Edits to a minibinder against a phage Dps protein

The target was the Dps DNA-binding ferritin-like protein from an uncultured Caudovirales phage: MVTFTASIEQKADPVMDYVICLLNSVTTAHILHLSSRSYSQHKALEAFYTEIGDHVDDFVEAFQGKYGLLTKYPATADLFAEQDPIAYLEYLKTEVTTLRRADGFPQDSELQNITDEIMQLIDSTLYKLKFLA

The starting minibinder was: SEAAEFRALLADVRRVLRTRGKEFDKYPSLYYRALNYLYLLKRKFPRLFGPAAEDVVRALKRKIARYERRARRARRRQ

Predicted structure:
Amino acid sequence: MVTFTASIEQKADPVMDYVICLLNSVTTAHILHLSSRSYSQHKALEAFYTEIGDHVDDFVEAFQGKYGLLTKYPATADLFAEQDPIAYLEYLKTEVTTLRRADGFPQDSELQNITDEIMQLIDSTLYKLKFLA
Amino acid sequence: SEAAEFRALLADVRRVLRTRGKEFDKYPSLYYRALNYLYLLKRKFPRLFGPAAEDVVRALKRKIARYERRARRARRRQ
């Protein structure tokens, strides 16, 4: 296991980090949905994991059409261990916001528009998780 | 030894949190990466992950809560 310092100083690929983070969110949100003791949160998480995958596919396919294939996908996925759905979605929001502005992340308007759709889904899911009973 | 490895890895997290706080202000996702790293450390060394390590997790969660409050406040001003 590498040190935390080494993990954050490693040469980042912000596109790969973005894609992996969002692919992992499908499984993580599904688990949170199955673990939920709130019907409204159960339904909000279901809508999220049902929809997020299509947005990720849209981004990756458009990206690869412009720039070539992403390669070197990690062999294993370390799922985020947070049990609180609101905290998890706040993490996703922070990660997407940070990565879309990072050096090496594409600024093409169509790719940023897809990211806006992802942000809209994250924000509407947070609304449902926080305010609906 | 496993104990020496665990102590070194935990000490590294604590040092980063203590000395590199300005980077976390600039790149807030580092807060969540640090929390996830601590959970992976707990998974790998469950018997060694004692009260001192749990205190680091709790302190980090408090920092995350403060960040989230600041972020909500900033959004309301827009």
């Amino acid at each position: 296991m590498v040190t935390f310092t080494a993990s954050i100083e490693q040469k980042a690929d912000p596109v790969m980090d973005y894609v992996i983070c969002l692919l992992n969110s499908v499984t993580t949100a599904h688990i949170l949905h199955l673990s939920s003791r709130s019907y409204s949160q159960h339904k909000a998480l279901e809508a999220f994991y049902t929809e997020i995958g299509d947005h990720v596919d849209d981004f990756v396919e458009a990206f690869q059409g412009k720039y070539g294939l992403l390669t070197k996908y990690p062999a294993t996925a370390d799922l985020f261990a947070e049990q609180d759905p609101i905290a998890y979605l706040e993490y996703l929001k922070t990660e997407v916001t940070t990565l879309r502005r990072a050096d090496g992340f594409p600024q093409d308007s169509e790719l940023q528009n897809i990211t806006d759709e992802i942000m809209q889904l994250i924000d509407s899911t947070l609304y449902k998780l926080k305010f609906l009973a | 030894s496993e104990a020496a490895e665990f102590r070194a890895l935990l000490a590294d997290v604590r040092r980063v949190l203590r000395t590199r706080g300005k980077e976390f202000d600039k790149y807030p996702s580092l807060y969540y990466r640090a929390l996830n790293y601590l959970y992976l450390l707990k998974r790998k060394f469950p018997r060694l992950f004692g009260p001192a390590a749990e205190d680091v997790v709790r302190a980090l969660k408090r920092k995350i809560a403060r960040y989230e409050r600041r972020a909500r406040r900033a959004r309301r001003r827009q």

All structures and binding changes described here were computed, not measured in the lab.

1. Modeling suggested that, upon D12E/L30Y, the binder lost affinity for the target. In the starting design, D12 on helix 1 hydrogen-bonded to the target's F4 backbone and T5, while L30 on helix 2 rested on target I8. Both replacements were larger and may have fitted poorly, but the variant had no reliable pose to show this.

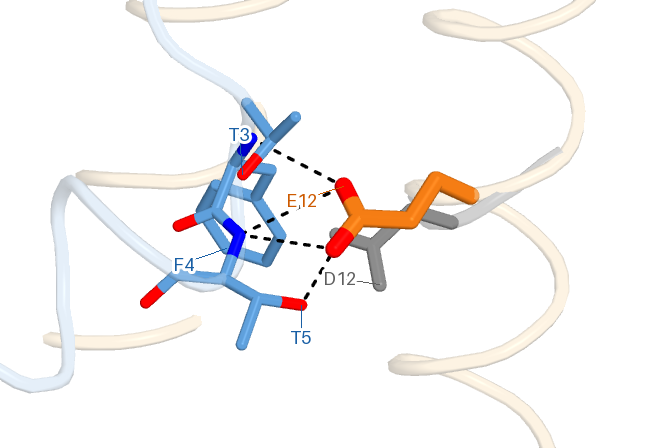
D12E beside target T3, F4 and T5, with the old side chain gray, the new one orange and target residues blue. In every panel, a dashed line is a polar contact in that particular model; the discussion ignores those that don't recur across predictions.

2. The helix 2 edits A34M/L41Y were predicted to weaken binding greatly. A34 had sat against target F4, and L41 against target M1. The added bulk may have crowded these contacts, although the model could not place the variant with confidence.

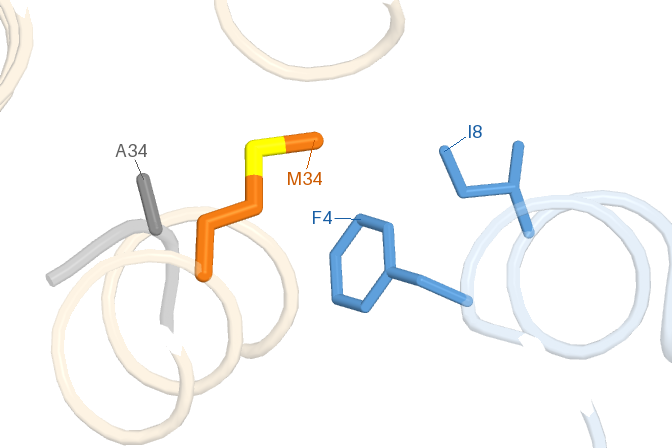
A34M with target F4 and I8.

3. When R33K/Y39L was introduced, predicted binding improved. Position 33 switched its salt bridge from target D17 to E95. L39 kept the contact with target A81 and added E82, and binder R43 also reached A81. Closer packing along this target loop may have helped, though neither edit was tested alone. This variant became the parent sequence, the best so far and the base for further edits.

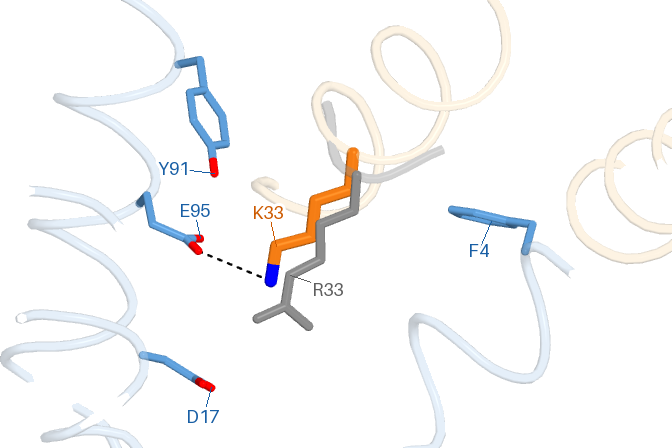
R33K with target F4, D17, Y91 and E95.

4. After L30T/K33R/L39Y/L40N, the binder was expected to hold the target more loosely than the parent sequence did. R33 bridged to both target D17 and E95, and Y39 hydrogen-bonded to target E82. However, the polar T30 and N40 only grazed the target, where the leucines had packed on its I8 and A81. Lost packing may have outweighed the new polar contacts.

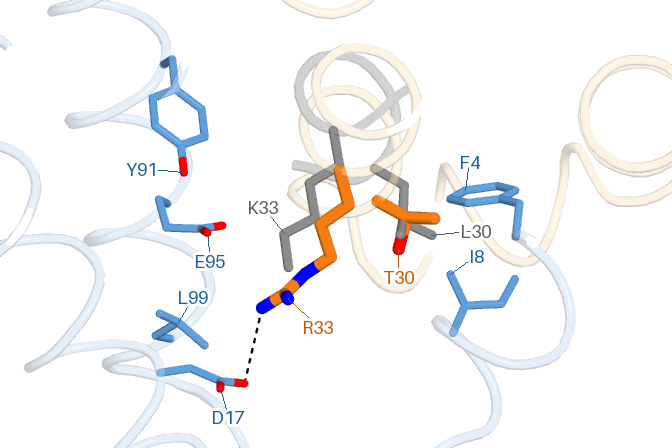
K33R and L30T with target F4, I8, D17, Y91, E95 and L99.

5. With K26R/S29R/K33V/K44R, modeling suggested a large loss of affinity. Replacing serine's hydrogen bond to target E95, R29 formed salt bridges with target D17 and E95 and lay along T98 and L99. V33 could not keep lysine's salt bridge, and binder L30 and L40 lost their packing. Position 26 still had no steady contact, and position 44 stayed on target M1. New salt bridges evidently did not guarantee a better prediction.

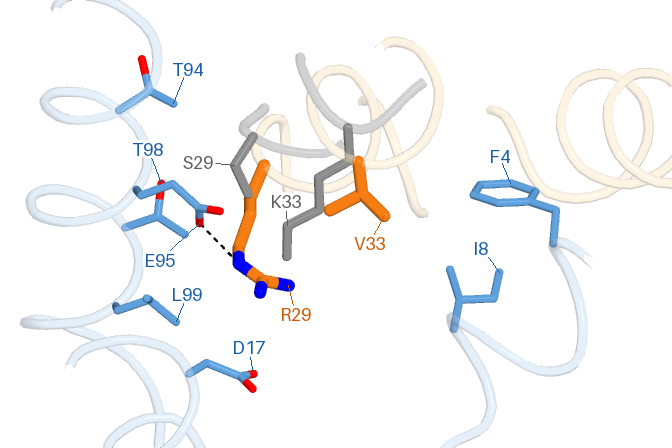
S29R and K33V with target F4, I8, D17, E95, T98 and L99.

6. Y32L/L41M/R43M/E68H in the binder sharply weakened predicted binding. Y32 had spread its ring over target E90, Y91 and T94, whereas L32 lay on E95 and T98. H68 also reached target T98, and binder R20 lost its salt bridge to target E9. The methionines kept the old packing partners, but M43 lacked arginine's hydrogen bond to the target's A81 backbone. The binder seemed to have shifted, perhaps for want of the ring.

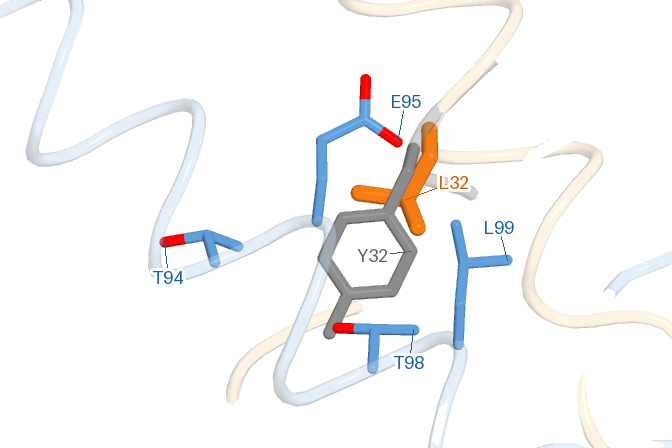
Y32L with target T94, E95, T98 and L99, the old binder laid onto the new pose.

7. When Y32Q/Y37F/R43Y/R75E was introduced into the parent sequence, predicted binding declined steeply, with no dependable pose. Y37 had packed along target M1 through F4 and hydrogen-bonded to the backbone of V2 and F4. Phenylalanine lacks the hydroxyl for such bonds, and glutamine lacks Y32's ring. Any relief of the like-charge pairing between binder R75 and target K93 did not compensate.

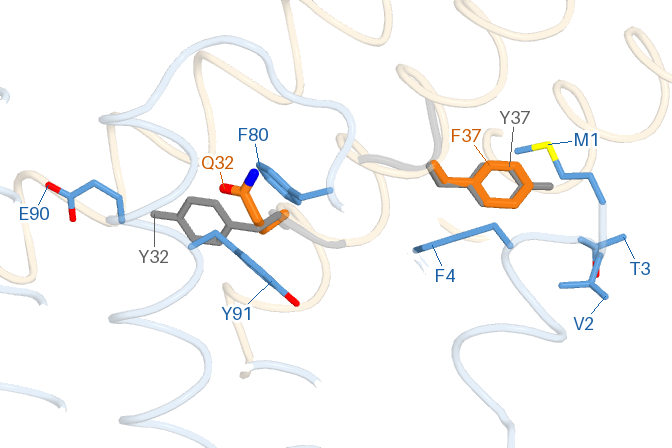
Y37F and Y32Q with target M1 through F4, F80, E90 and Y91, the variant laid onto the earlier design's pose.

8. After S29R/A34G, the modeled grip on the target was much looser than the parent sequence's. R29 again paired with target D17 and E95, but binder K33 lost its own bridge to E95. Without alanine's methyl group, G34 hardly reached target F4. These modest changes did not clearly explain so large a drop.

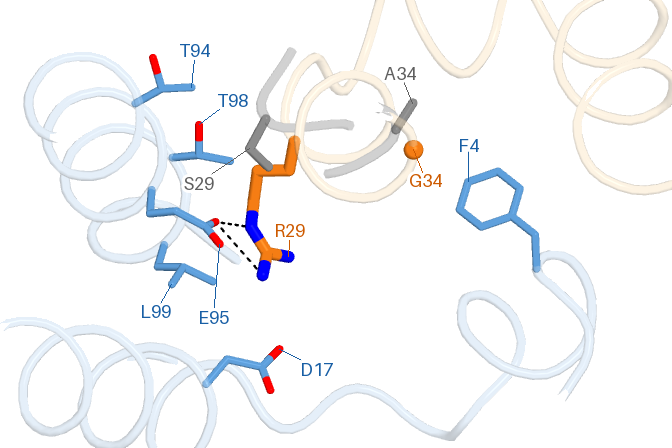
S29R and A34G with target F4, D17, E95, T98 and L99.

9. Modeling suggested that R20L/F24W cost the binder affinity. On helix 1, R20 had formed a salt bridge with target E9, and F24 had packed on target F4. Neither replacement made a steady contact. Leucine has no charge to offer, and the larger tryptophan ring may not have fitted beside F4.

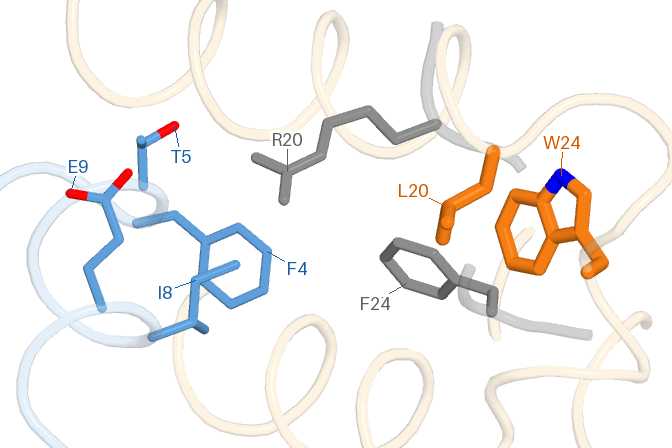
R20L and F24W with target F4, T5, I8 and E9.

10. The helix 2 and 3 edits S29R/L40K/E68Q strengthened predicted binding. R29 made its familiar bridges to target D17 and E95, while K40 traded packing on target A81 for a salt bridge to D78. Q68 removed a negative charge near target E90 and hydrogen-bonded to T94. The set plausibly suited this acidic surface, but S29R had also appeared in two poor variants and could not take the credit alone. This became the parent sequence.

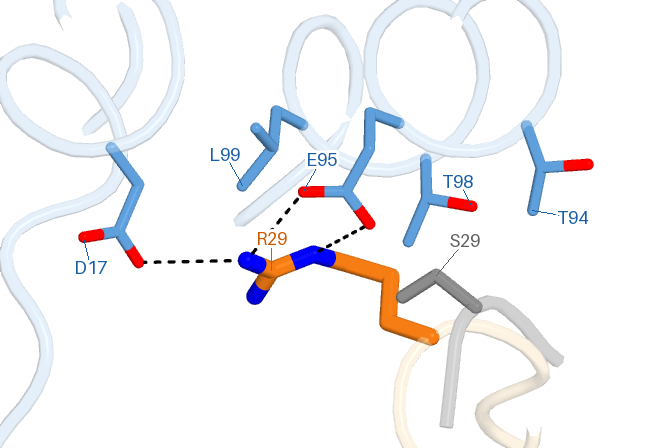
S29R with target D17, T94, E95, T98 and L99.

11. When D12E/Y32K was introduced, predicted binding fell sharply and the pose became uncertain. Glutamate kept D12's charge, but its extra carbon may have spoiled the hydrogen bonds to target F4 and T5. Lysine offered no flat ring for target F80, Y91 and T94, where Y32 had lain.

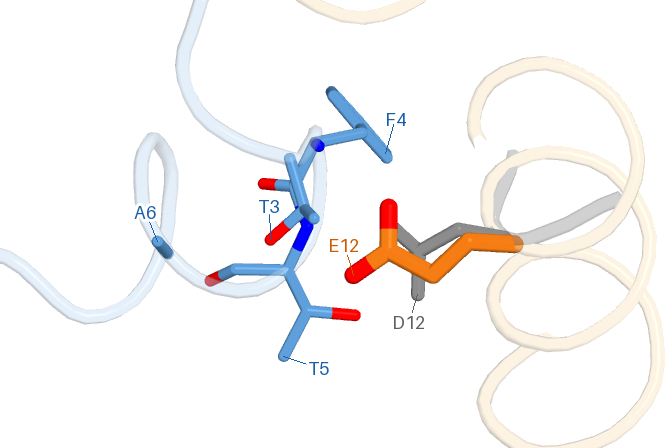
D12E with target T3, F4, T5 and A6, the variant laid onto the earlier design's pose.

12. After R29P/Y37I/L39E, the binder was predicted to hold on far more loosely, without a trustworthy pose. Proline removed R29's salt bridges and may have distorted helix 2. Isoleucine could not supply Y37's hydrogen bonds, and glutamate put a negative charge where L39 had packed on target A81, near the acidic E82.

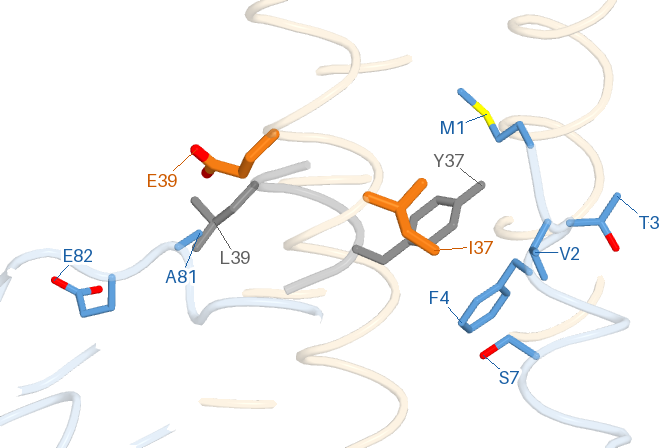
Y37I and L39E with target M1 through F4, A81 and E82.

13. Modeling suggested that, upon R29S/K33R/L35F/K40S, affinity dropped greatly, and no convincing pose emerged. The serines removed the charges that had paired with target D17, E95 and D78, a likely cost. Larger side chains also replaced K33, which had packed on target I8, and L35, which had only brushed target F80 and E82.

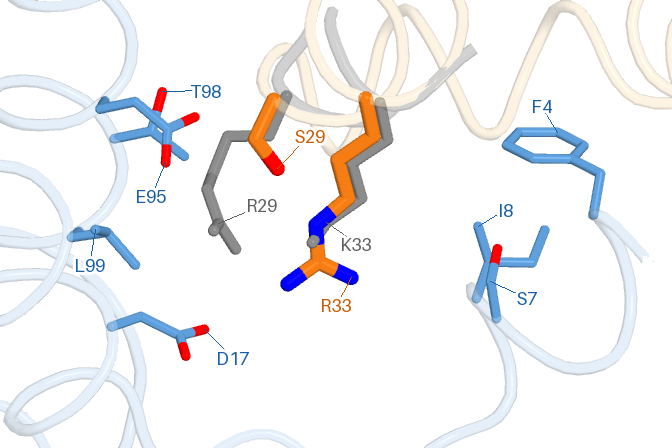
R29S and K33R with target F4, I8, D17, E95 and L99, the variant laid onto the earlier design's pose.

14. F24V/K40A in the binder was predicted to weaken binding markedly. V24 lost the contact with target F4, and A40 gave up the salt bridge to target D78. Binder L30 and K33 now touched F4, but apparently could not make up for the two shortened side chains.

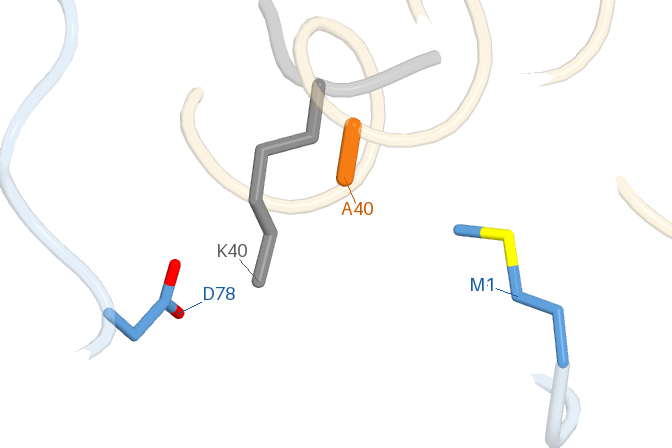
K40A with target M1 and D78.

15. When F24L/A34V was introduced, predicted binding declined steeply. L24 made no steady contact, while V34 still packed on target F4. Tryptophan, valine and leucine had now each failed to keep F24's contact with F4, suggesting a need for phenylalanine's shape. Valine at 34, which is bulkier and less suited to helices than alanine, may also have contributed.

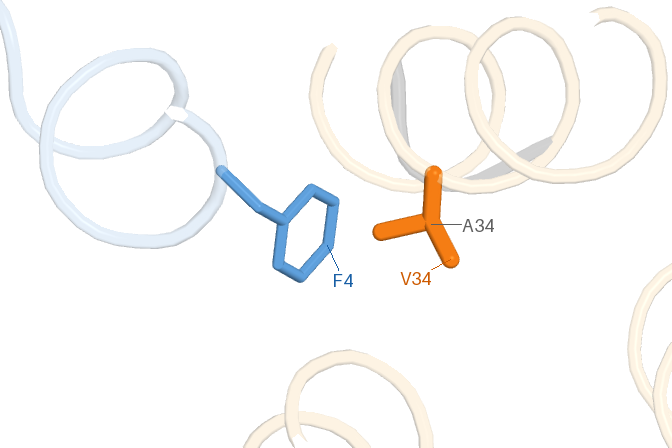
A34V with target F4.

16. After K61R/A71E, the binder was expected to hold the target more tightly than the parent sequence did. Neither helix 3 position had made a steady contact, but now R61 paired with target E82 and E71 with target R101. These salt bridges apparently outweighed losses that included binder Q68's hydrogen bond and L30's packing. Both edits entered the parent sequence.

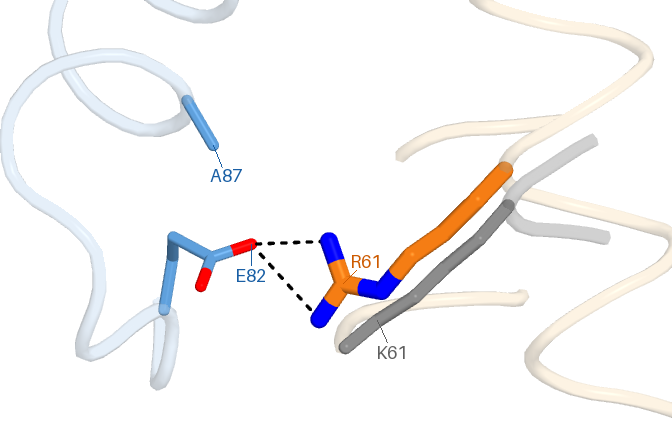
K61R with target E82 and A87.

17. Modeling suggested that, upon Y27N/R43E/K44R/Y67A, the binder gained affinity. N27, in a loop, kept little of tyrosine's contact with target T98, E43 left target A81, and A67 lost an already faint contact. R44 stayed on target M1, and the only addition was binder L35 packing on target F80. The contacts did not readily explain the gain. This variant became the parent sequence.

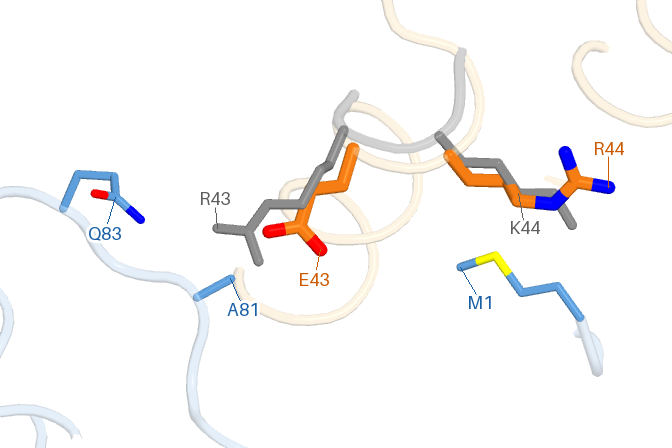
K44R and R43E with target M1, A81 and Q83.

18. A34G/R66E in the binder left predicted binding about as it was. G34 again had little contact with target F4, and position 66 made no steady contact before or after. Glycine was thus tolerated here, so variant 8's drop could not simply be blamed on it. The parent sequence was kept.

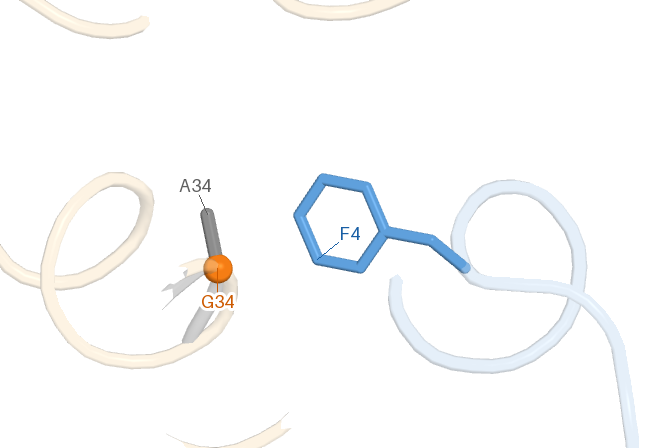
A34G with target F4.

The best design was variant 17, predicted to bind far better than the start, with a confidently modeled interface. It carried Y27N/S29R/R33K/Y39L/L40K/R43E/K44R/K61R/Y67A/E68Q/A71E: SEAAEFRALLADVRRVLRTRGKEFDKNPRLYYKALNYLLKLKERFPRLFGPAAEDVVRALRRKIARAQRRERRARRRQ

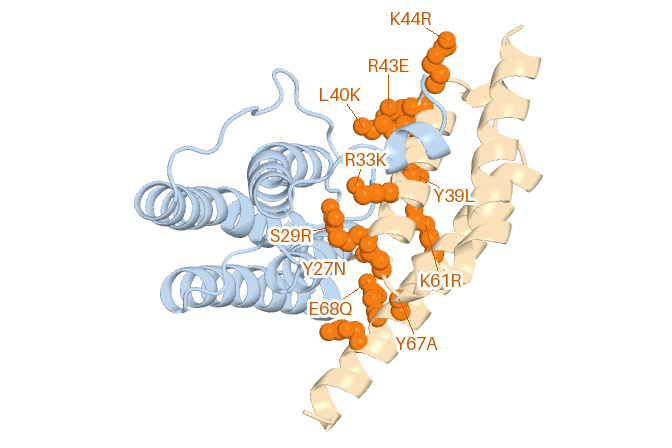
The final complex, with the target pale blue, the binder pale orange and side chains that differ from the start as orange spheres.

Overall, the predictions favored a close fit around the target's N-terminal residues. Binder V13, V16, F24 and a small residue at 34 surrounded target F4, while D12 and Y37 hydrogen-bonded to the target's backbone there. A second aromatic patch, at target F80 and Y91, suited binder Y32, with L35 and N36 also on F80 and L39 on A81.

Around these patches, the predictions favored complementary charges: positive side chains at binder 20, 29, 40 and 61 for target E9, D17/E95, D78 and E82, respectively, and a glutamate at 71 for target R101. They argued against lengthening D12, replacing F24, Y32 or Y37, enlarging A34, or removing the charges at 20, 29 and 40. Because edits always came in groups, each single-position preference remained an inference.